# Antibody Fv variants against a bacterial YCII-related domain-containing protein

The starting design was an antibody Fv modelled against a largely helical surface of a bacterial YCII-related domain-containing protein.

Target sequence: MQFLIFLYDATDAGAQERRARIRPDHLKRAEHFQHANHLLIGGALLNDAGDVIGSAAAIQFDTRAELDEWFNTDPYKLGNVWARMEVHNFRVAPHYNIQPIIKETH

Starting design: VH: QVQLVQSGAEVKKPGSSVKVSCKASGYDITSYYVSWVRQAPGQGLEWIGGIIAAFDIINYNAKFQGRVTITVDKSTTTAYMELSSLRSEDTAVYFCARSDFFKVGGPLDVWGQGTTVTVSS VL: DIQMTQSPSSLSASVGDRVTITCKASQSISKYVAWYQQKPGKAPKFLIYAGKRNSSGVPDRFSGSGSGTDFTLTISSLQPEDFATYFCQQAFDLPLTFGQGTKLEIK

The two are predicted to dock like this:
Amino acid sequence: MQFLIFLYDATDAGAQERRARIRPDHLKRAEHFQHANHLLIGGALLNDAGDVIGSAAAIQFDTRAELDEWFNTDPYKLGNVWARMEVHNFRVAPHYNIQPIIKETH
Amino acid sequence: QVQLVQSGAEVKKPGSSVKVSCKASGYDITSYYVSWVRQAPGQGLEWIGGIIAAFDIINYNAKFQGRVTITVDKSTTTAYMELSSLRSEDTAVYFCARSDFFKVGGPLDVWGQGTTVTVSS
Amino acid sequence: DIQMTQSPSSLSASVGDRVTITCKASQSISKYVAWYQQKPGKAPKFLIYAGKRNSSGVPDRFSGSGSGTDFTLTISSLQPEDFATYFCQQAFDLPLTFGQGTKLEIK
């Protein structure tokens, strides 16, 4: 299943500093999911002034519950960078040549 | 090899504090989440909180918020849990346990041996 | 918070028996459940996560199944060393929560 998601940052005075401090952890985890073909595209949401207000991604999992667990345990969620996730069912256009999820064994 | 070694048993009076240590060895602590879990006598397991050791991302169970402090000393590879304003119902065995950074919720694959904390007047 | 309700609370069985222990989550948690074994005076030992057995020191008589809200731990042929207390844990969201435990005793 493919999803288009919007992840909105917390709006308190410390939120931008937390995002900057936690970003290396988030990128390490994002890279792991990108290499497994879960995370198809990800980036910062910007306002008209170019300030970061959150994140957006196209992401795939077998179920919605797997997406929810991914959100629940992301460093940005755990560190109070992301306040909420908005989820849309999505279908990536055929010419993007999306590869299937790589299943990890542990 | 991979192990978590905790500090020794503690006897405390109500209203005091206890600080339990958990020394990690045989692995890179910065790639893991360290949880604290307690077990009252004859009772089940209760999650207190945890920390991403590399980056001081700390999460507390709301039940303990305001009474618990979790820290890591990266130079000694040691996690700490301090519980303040102790009550008799805080009498328990306190465990540290780890989970993978990519799967913070678990499994808790390595556990410390436990630290018995007794709170009595 | 996600509540984990484990049953039975205790169970008597004989060596060689097939044993099942169940755990129910208060909401869907996909396959994200872990199972632990605990012997008196010891730390819990990790057995199974998301239906996959810990290949490091856990015998193949232990298996886990379920998805959504209902989960089972099965011991296919009970051995003397299997008499212990068993816990489930949801690994879906914080705070982490455990079932109340199932004490498995010699009949």

Every structure and effect reported here came from a prediction model's assessment of the interface, and none was measured. Numbering is sequential along each chain.

In CDR-H2, heavy-chain F55 lay against target D25, I57 covered target I22, P75 and L78, and N59 hydrogen-bonded to the target L78 backbone. In CDR-H3, heavy-chain F101 and F102 met the target helix spanning D25 to H32. Light-chain Y32 and F92 rested on an acidic stretch around target E69, while light-chain D93 and L94 contacted target N72 and L78, respectively.

## The heavy-chain contacts

The first candidate combined heavy-chain F55L and F102M, replacing rings that touched target D25 and target K28, R29 and H32, respectively. It ranked better and became the working design. Heavy-chain L55 contacted target I22 and D25 and formed a backbone hydrogen bond to R21, while heavy-chain M102 retained only target R29. Heavy-chain D56 and I57 gained contacts with target R21 and G79, respectively, although some packing elsewhere was lost. The more flexible side chains may have let CDR-H2 settle closer, but neither mutation was tested alone.

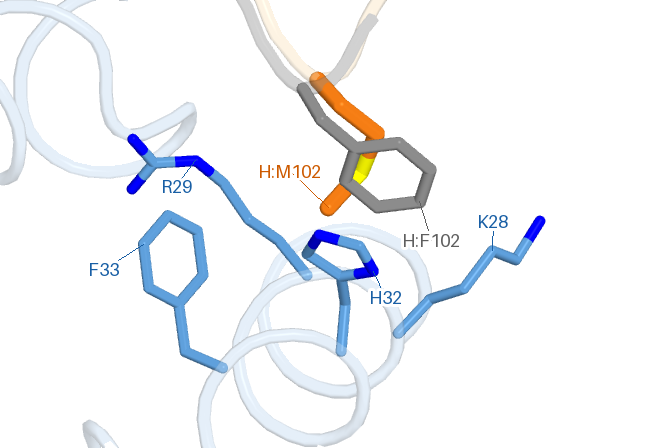
Heavy-chain F102M is shown with the old side chain in gray, the new one in orange, and target K28, R29, H32 and F33 in blue. Here and below, any dashes link polar atoms that lie close in one sampled model; the text counts only contacts that most of the models share.

Heavy-chain I57F and M102E altered the isoleucine covering target I22, P75, L78 and G79 and the methionine beside target R29. This candidate ranked far worse and could not be placed reliably. The ring may have crowded the nonpolar patch, or glutamate may have been a poor substitute for methionine despite the nearby positive charges.

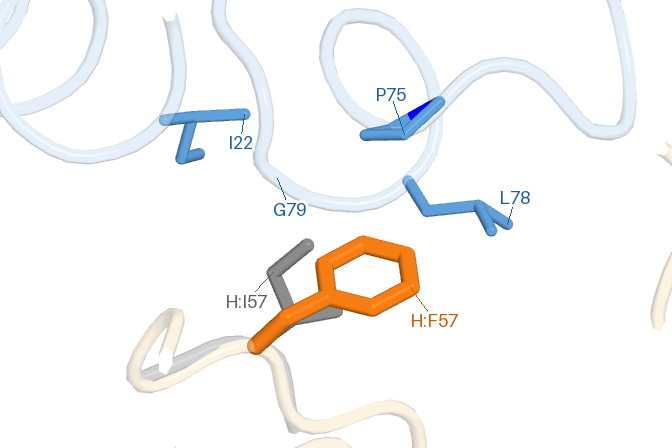
Heavy-chain I57F is overlaid on the earlier pose beside target I22, P75, L78 and G79.

## The light-chain edge and the heavy-chain loops

Light-chain S28Y enlarged a CDR-L1 residue that only grazed target A65. The predicted effect was strongly negative, and no dependable complex emerged. So slight a contact explained little, although there may have been no room for a ring.

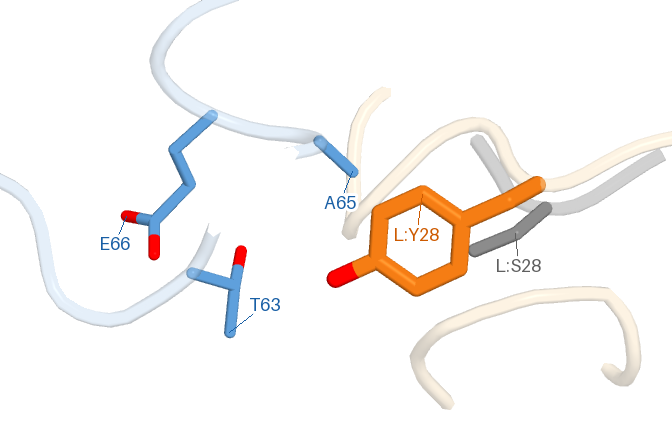
Light-chain S28Y is superimposed on the earlier pose near target T63, A65 and E66.

Heavy-chain V104E, at a contact with target L78, was paired with light-chain S28F, at the fringe of target A65. The pair came out far behind in the prediction, with its placement uncertain. An aromatic residue at light-chain 28 may again have been responsible, though a charge near target L78 and E69 could also have contributed.

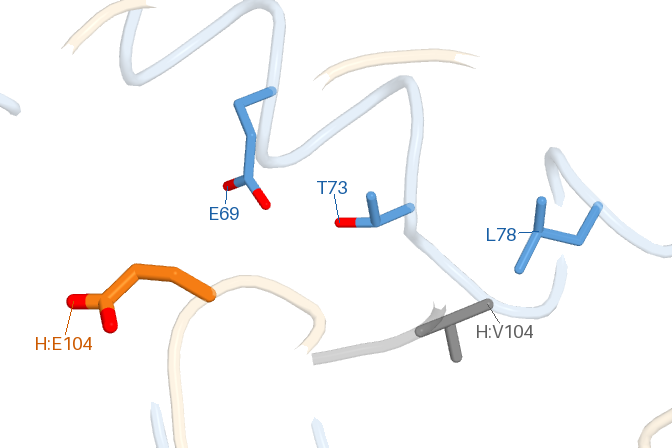
Heavy-chain V104E is laid onto the earlier pose with target E69, T73 and L78.

The next candidate carried heavy-chain L55W and light-chain F92Q. The leucine had engaged target R21, I22 and D25, and the phenylalanine had covered target A65, D68 and E69 while its backbone bonded to N72. The candidate underperformed markedly in silico and had no well-defined orientation. Either tryptophan's bulk or the loss of a broad aromatic surface could have accounted for this.

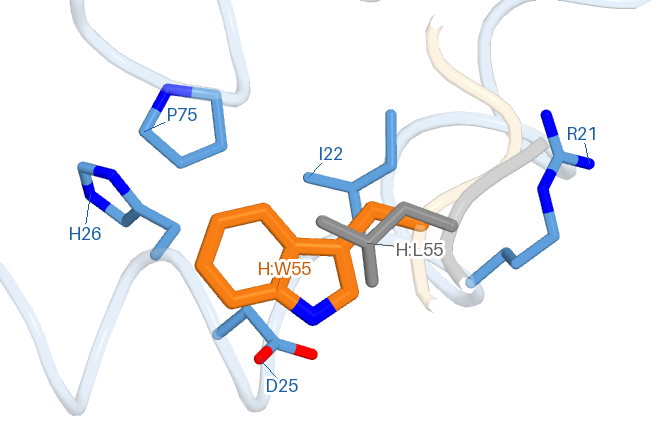
Heavy-chain L55W is overlaid on the earlier pose among target R21, I22, D25, H26 and P75.

Light-chain A91L extended a CDR-L3 residue in marginal contact with target E69 and T73. The ranking was essentially unchanged, and the working design kept alanine. Leucine made the same marginal contacts, suggesting that its extra carbons added little to the interface.

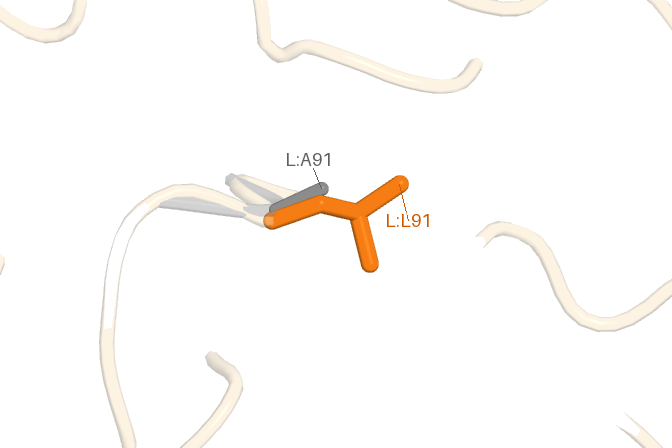
Light-chain A91L is shown with no target residue close enough to be drawn.

Heavy-chain I57W and F101I replaced the isoleucine on the patch around target P75 and a ring that now only brushed target D25 and P75. The combination ranked far worse, leaving no trustworthy arrangement. As with I57F, crowding of the patch was plausible, but a second mutation obscured the cause.

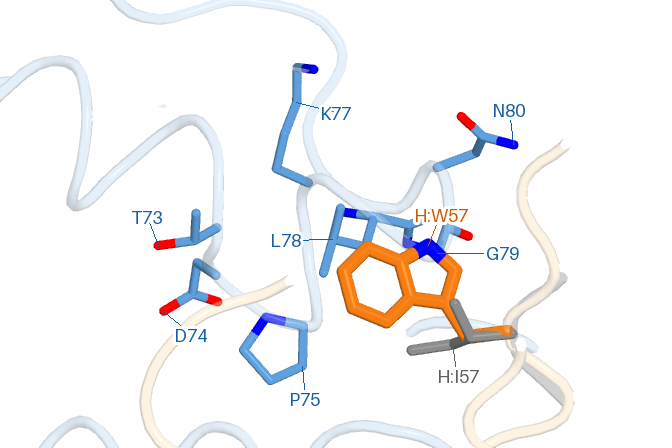
Heavy-chain I57W is set on the earlier pose near target T73, P75, L78 and G79.

## Polar and charged surroundings of the loops

Light-chain Y32R exchanged the ring lying against target E66 and E69 for a positive side chain. It was expected to hurt substantially, and the model found no reliable pose. The ring's shape apparently mattered more than a complementary charge.

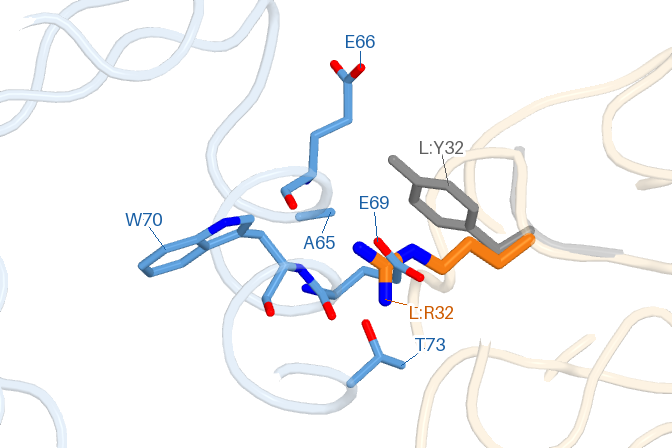
Light-chain Y32R is overlaid on the earlier pose with target A65, E66, E69, W70 and T73.

Heavy-chain N59D altered the amide that hydrogen-bonded to the target L78 backbone. This candidate fell far behind in the prediction, with its interface unresolved. Aspartate is similar in size but charged and lacks the amide donor, so it probably could not sustain that bond.

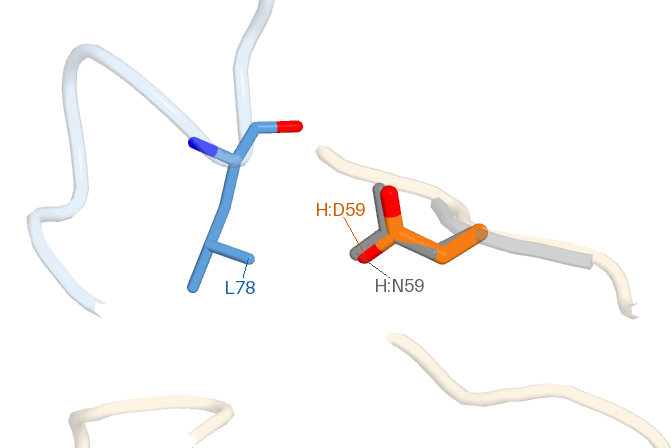
Heavy-chain N59D is placed on the earlier pose beside target L78.

Heavy-chain L55E changed the contact with target R21, I22 and D25, while light-chain K31Y changed a residue with no persistent partner. Their joint predicted effect was strongly negative, and no pose was convincing. Repulsion between the glutamate and target D25 was one possible cause, although the tyrosine could not be excluded.

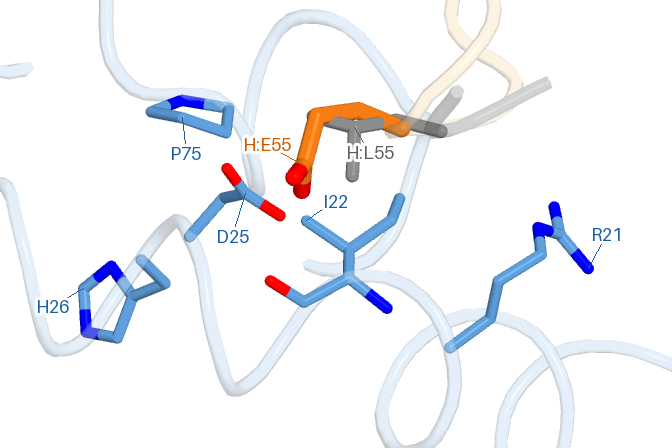
Heavy-chain L55E is superimposed on the earlier pose near target R21, I22, D25, H26 and P75.

Light-chain Y32H put a smaller ring in place of the tyrosine against target E66 and E69. It ranked worse and was not retained. Histidine kept both contacts and hydrogen-bonded to target E66, as did light-chain S30. These bonds apparently did not compensate for tyrosine's broader surface, although keeping a ring may explain why the loss was smaller than with arginine.

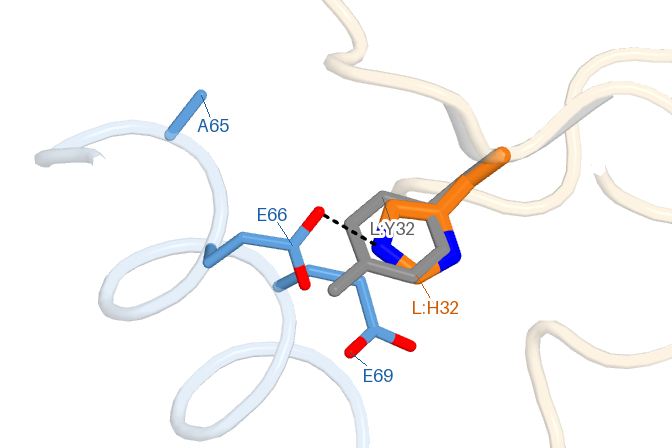
Light-chain Y32H is shown with target A65, E66 and E69.

Heavy-chain L55F restored the starting residue beside target R21, I22 and D25, and light-chain D93F replaced a contact with target N72. The pair underperformed severely in silico and lacked a credible placement. Because the starting interface had accommodated heavy-chain F55, the light-chain mutation seemed the likelier cause, but it was not isolated.

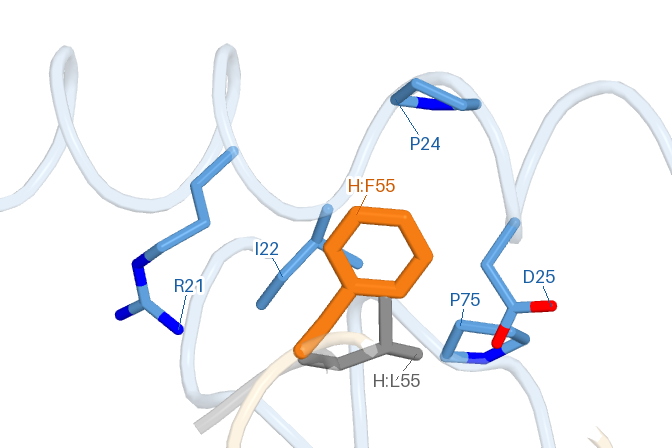
Heavy-chain L55F appears beside target R21, I22, P24, D25 and P75.

## CDR-H3 and the neighbouring CDR-H2 contacts

Heavy-chain F101Y and V104P modified the ring skimming target D25 and P75 and the valine against target L78. This candidate came out ahead in the prediction and became the working design. Heavy-chain Y101 hydrogen-bonded to target D25, whereas the proline made no consistent contact. The added hydroxyl plausibly suited the carboxylate and proline may have stiffened the loop, but their contributions were not separated.

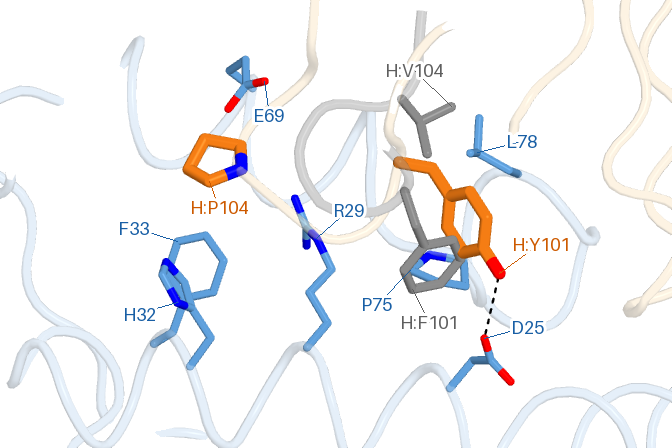
Heavy-chain F101Y and V104P are shown with target D25, R29, H32, F33, E69, P75 and L78.

Heavy-chain N59S shortened the residue bonded to the target L78 backbone, and heavy-chain G105Y replaced a glycine with no stable target contact. The candidate ranked far worse, with no reliable geometry. Serine may have been too short for the bond, or the loop may have needed glycine's small size and flexibility.

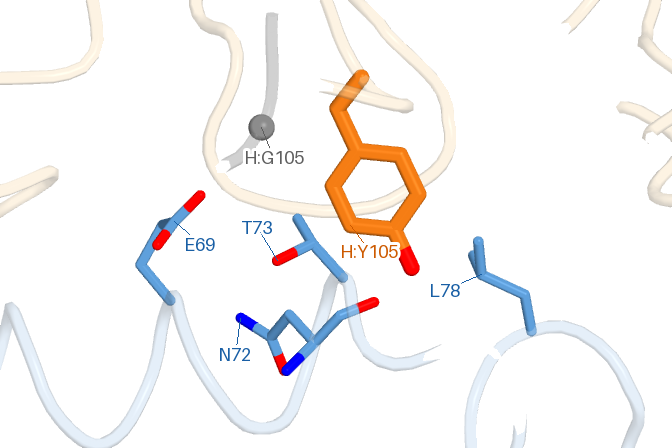
Heavy-chain G105Y is overlaid on the earlier pose near target E69, N72, T73 and L78.

Heavy-chain G105Y was also combined with heavy-chain I57V, which trimmed the residue covering target I22, P75, L78 and G79. The predicted effect was again strongly negative, and the pose was uncertain. The shared tyrosine was the simplest explanation for both results, although reduced packing by valine remained possible.

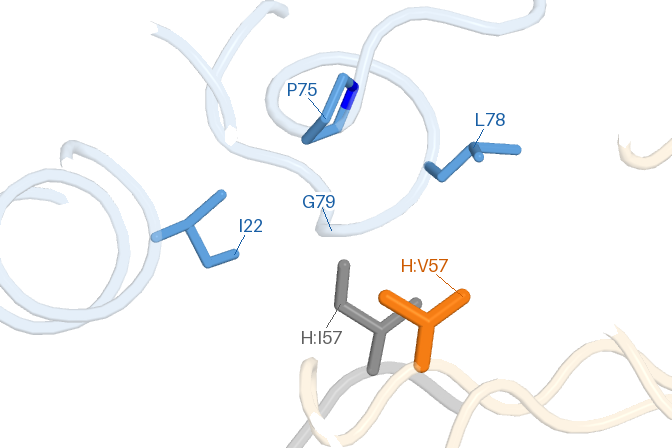
Heavy-chain I57V is shown against target I22, P75, L78 and G79.

Heavy-chain G106L added a side chain to the adjacent glycine, which had no lasting contact with the target. It outperformed the working design in silico and was kept. The leucine rested against target T73, while heavy-chain Y101 gained packing against target D25 and a backbone hydrogen bond to R29. Leucine probably filled free space beside the threonine and steadied the loop.

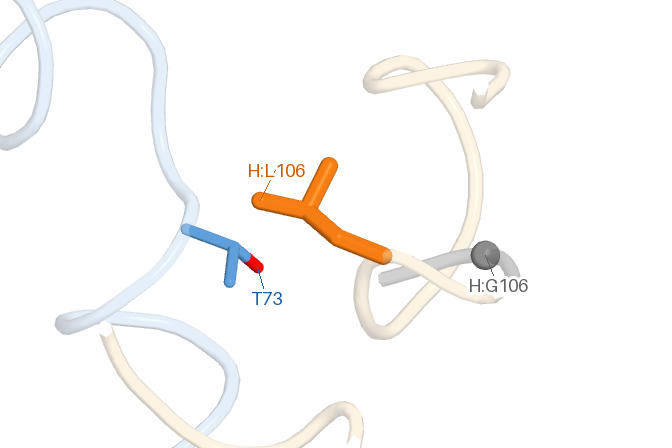
Heavy-chain G106L is shown beside target T73.

## The interface as a whole

The best design carried heavy-chain F55L, F101Y, F102M, V104P and G106L with an unchanged light chain. It ranked far better than the start, and its interface was predicted with confidence.

Final design: VH: QVQLVQSGAEVKKPGSSVKVSCKASGYDITSYYVSWVRQAPGQGLEWIGGIIAALDIINYNAKFQGRVTITVDKSTTTAYMELSSLRSEDTAVYFCARSDYMKPGLPLDVWGQGTTVTVSS VL: DIQMTQSPSSLSASVGDRVTITCKASQSISKYVAWYQQKPGKAPKFLIYAGKRNSSGVPDRFSGSGSGTDFTLTISSLQPEDFATYFCQQAFDLPLTFGQGTKLEIK

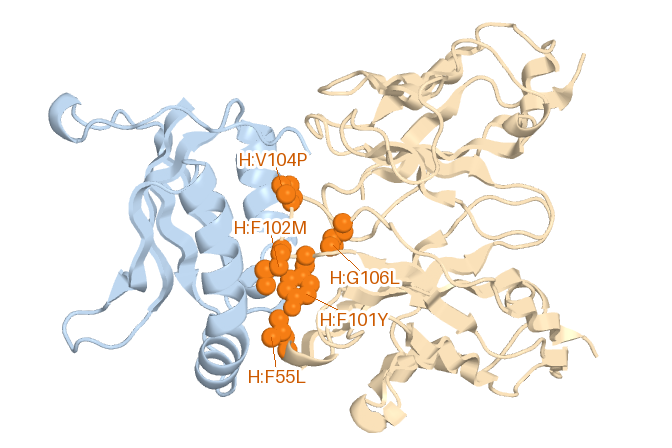
The final complex is shown with the target in pale blue, the binder in pale orange and side chains that differ from the start as orange spheres.

In CDR-H2, the predictions favored medium-sized aliphatic residues, heavy-chain L55 and I57, at the patch formed by target I22, P75 and L78. These were flanked by a salt bridge from heavy-chain D56 to target R21 and an amide at heavy-chain 59 for the target L78 backbone. In CDR-H3, they favored a hydroxyl-bearing ring at 101 for target D25, flexible methionine at 102 along target D25, K28, R29 and H32, and leucine at 106 for target T73. Between these lay heavy-chain P104 and G105, the latter bonding through its backbone to target E69. The target's acidic helix was best served by aromatic light-chain Y32 and F92.

The predictions disfavored tyrosine at light-chain 28, arginine or histidine at light-chain 32, and aspartate at heavy-chain 59. Paired mutations argued less directly against rings at heavy-chain 57 and 105 or light-chain 93, and against glutamate at heavy-chain 55, 102 or 104. Overall, the modelled surface favored side chains that fitted its shape over added bulk or an opposite charge alone.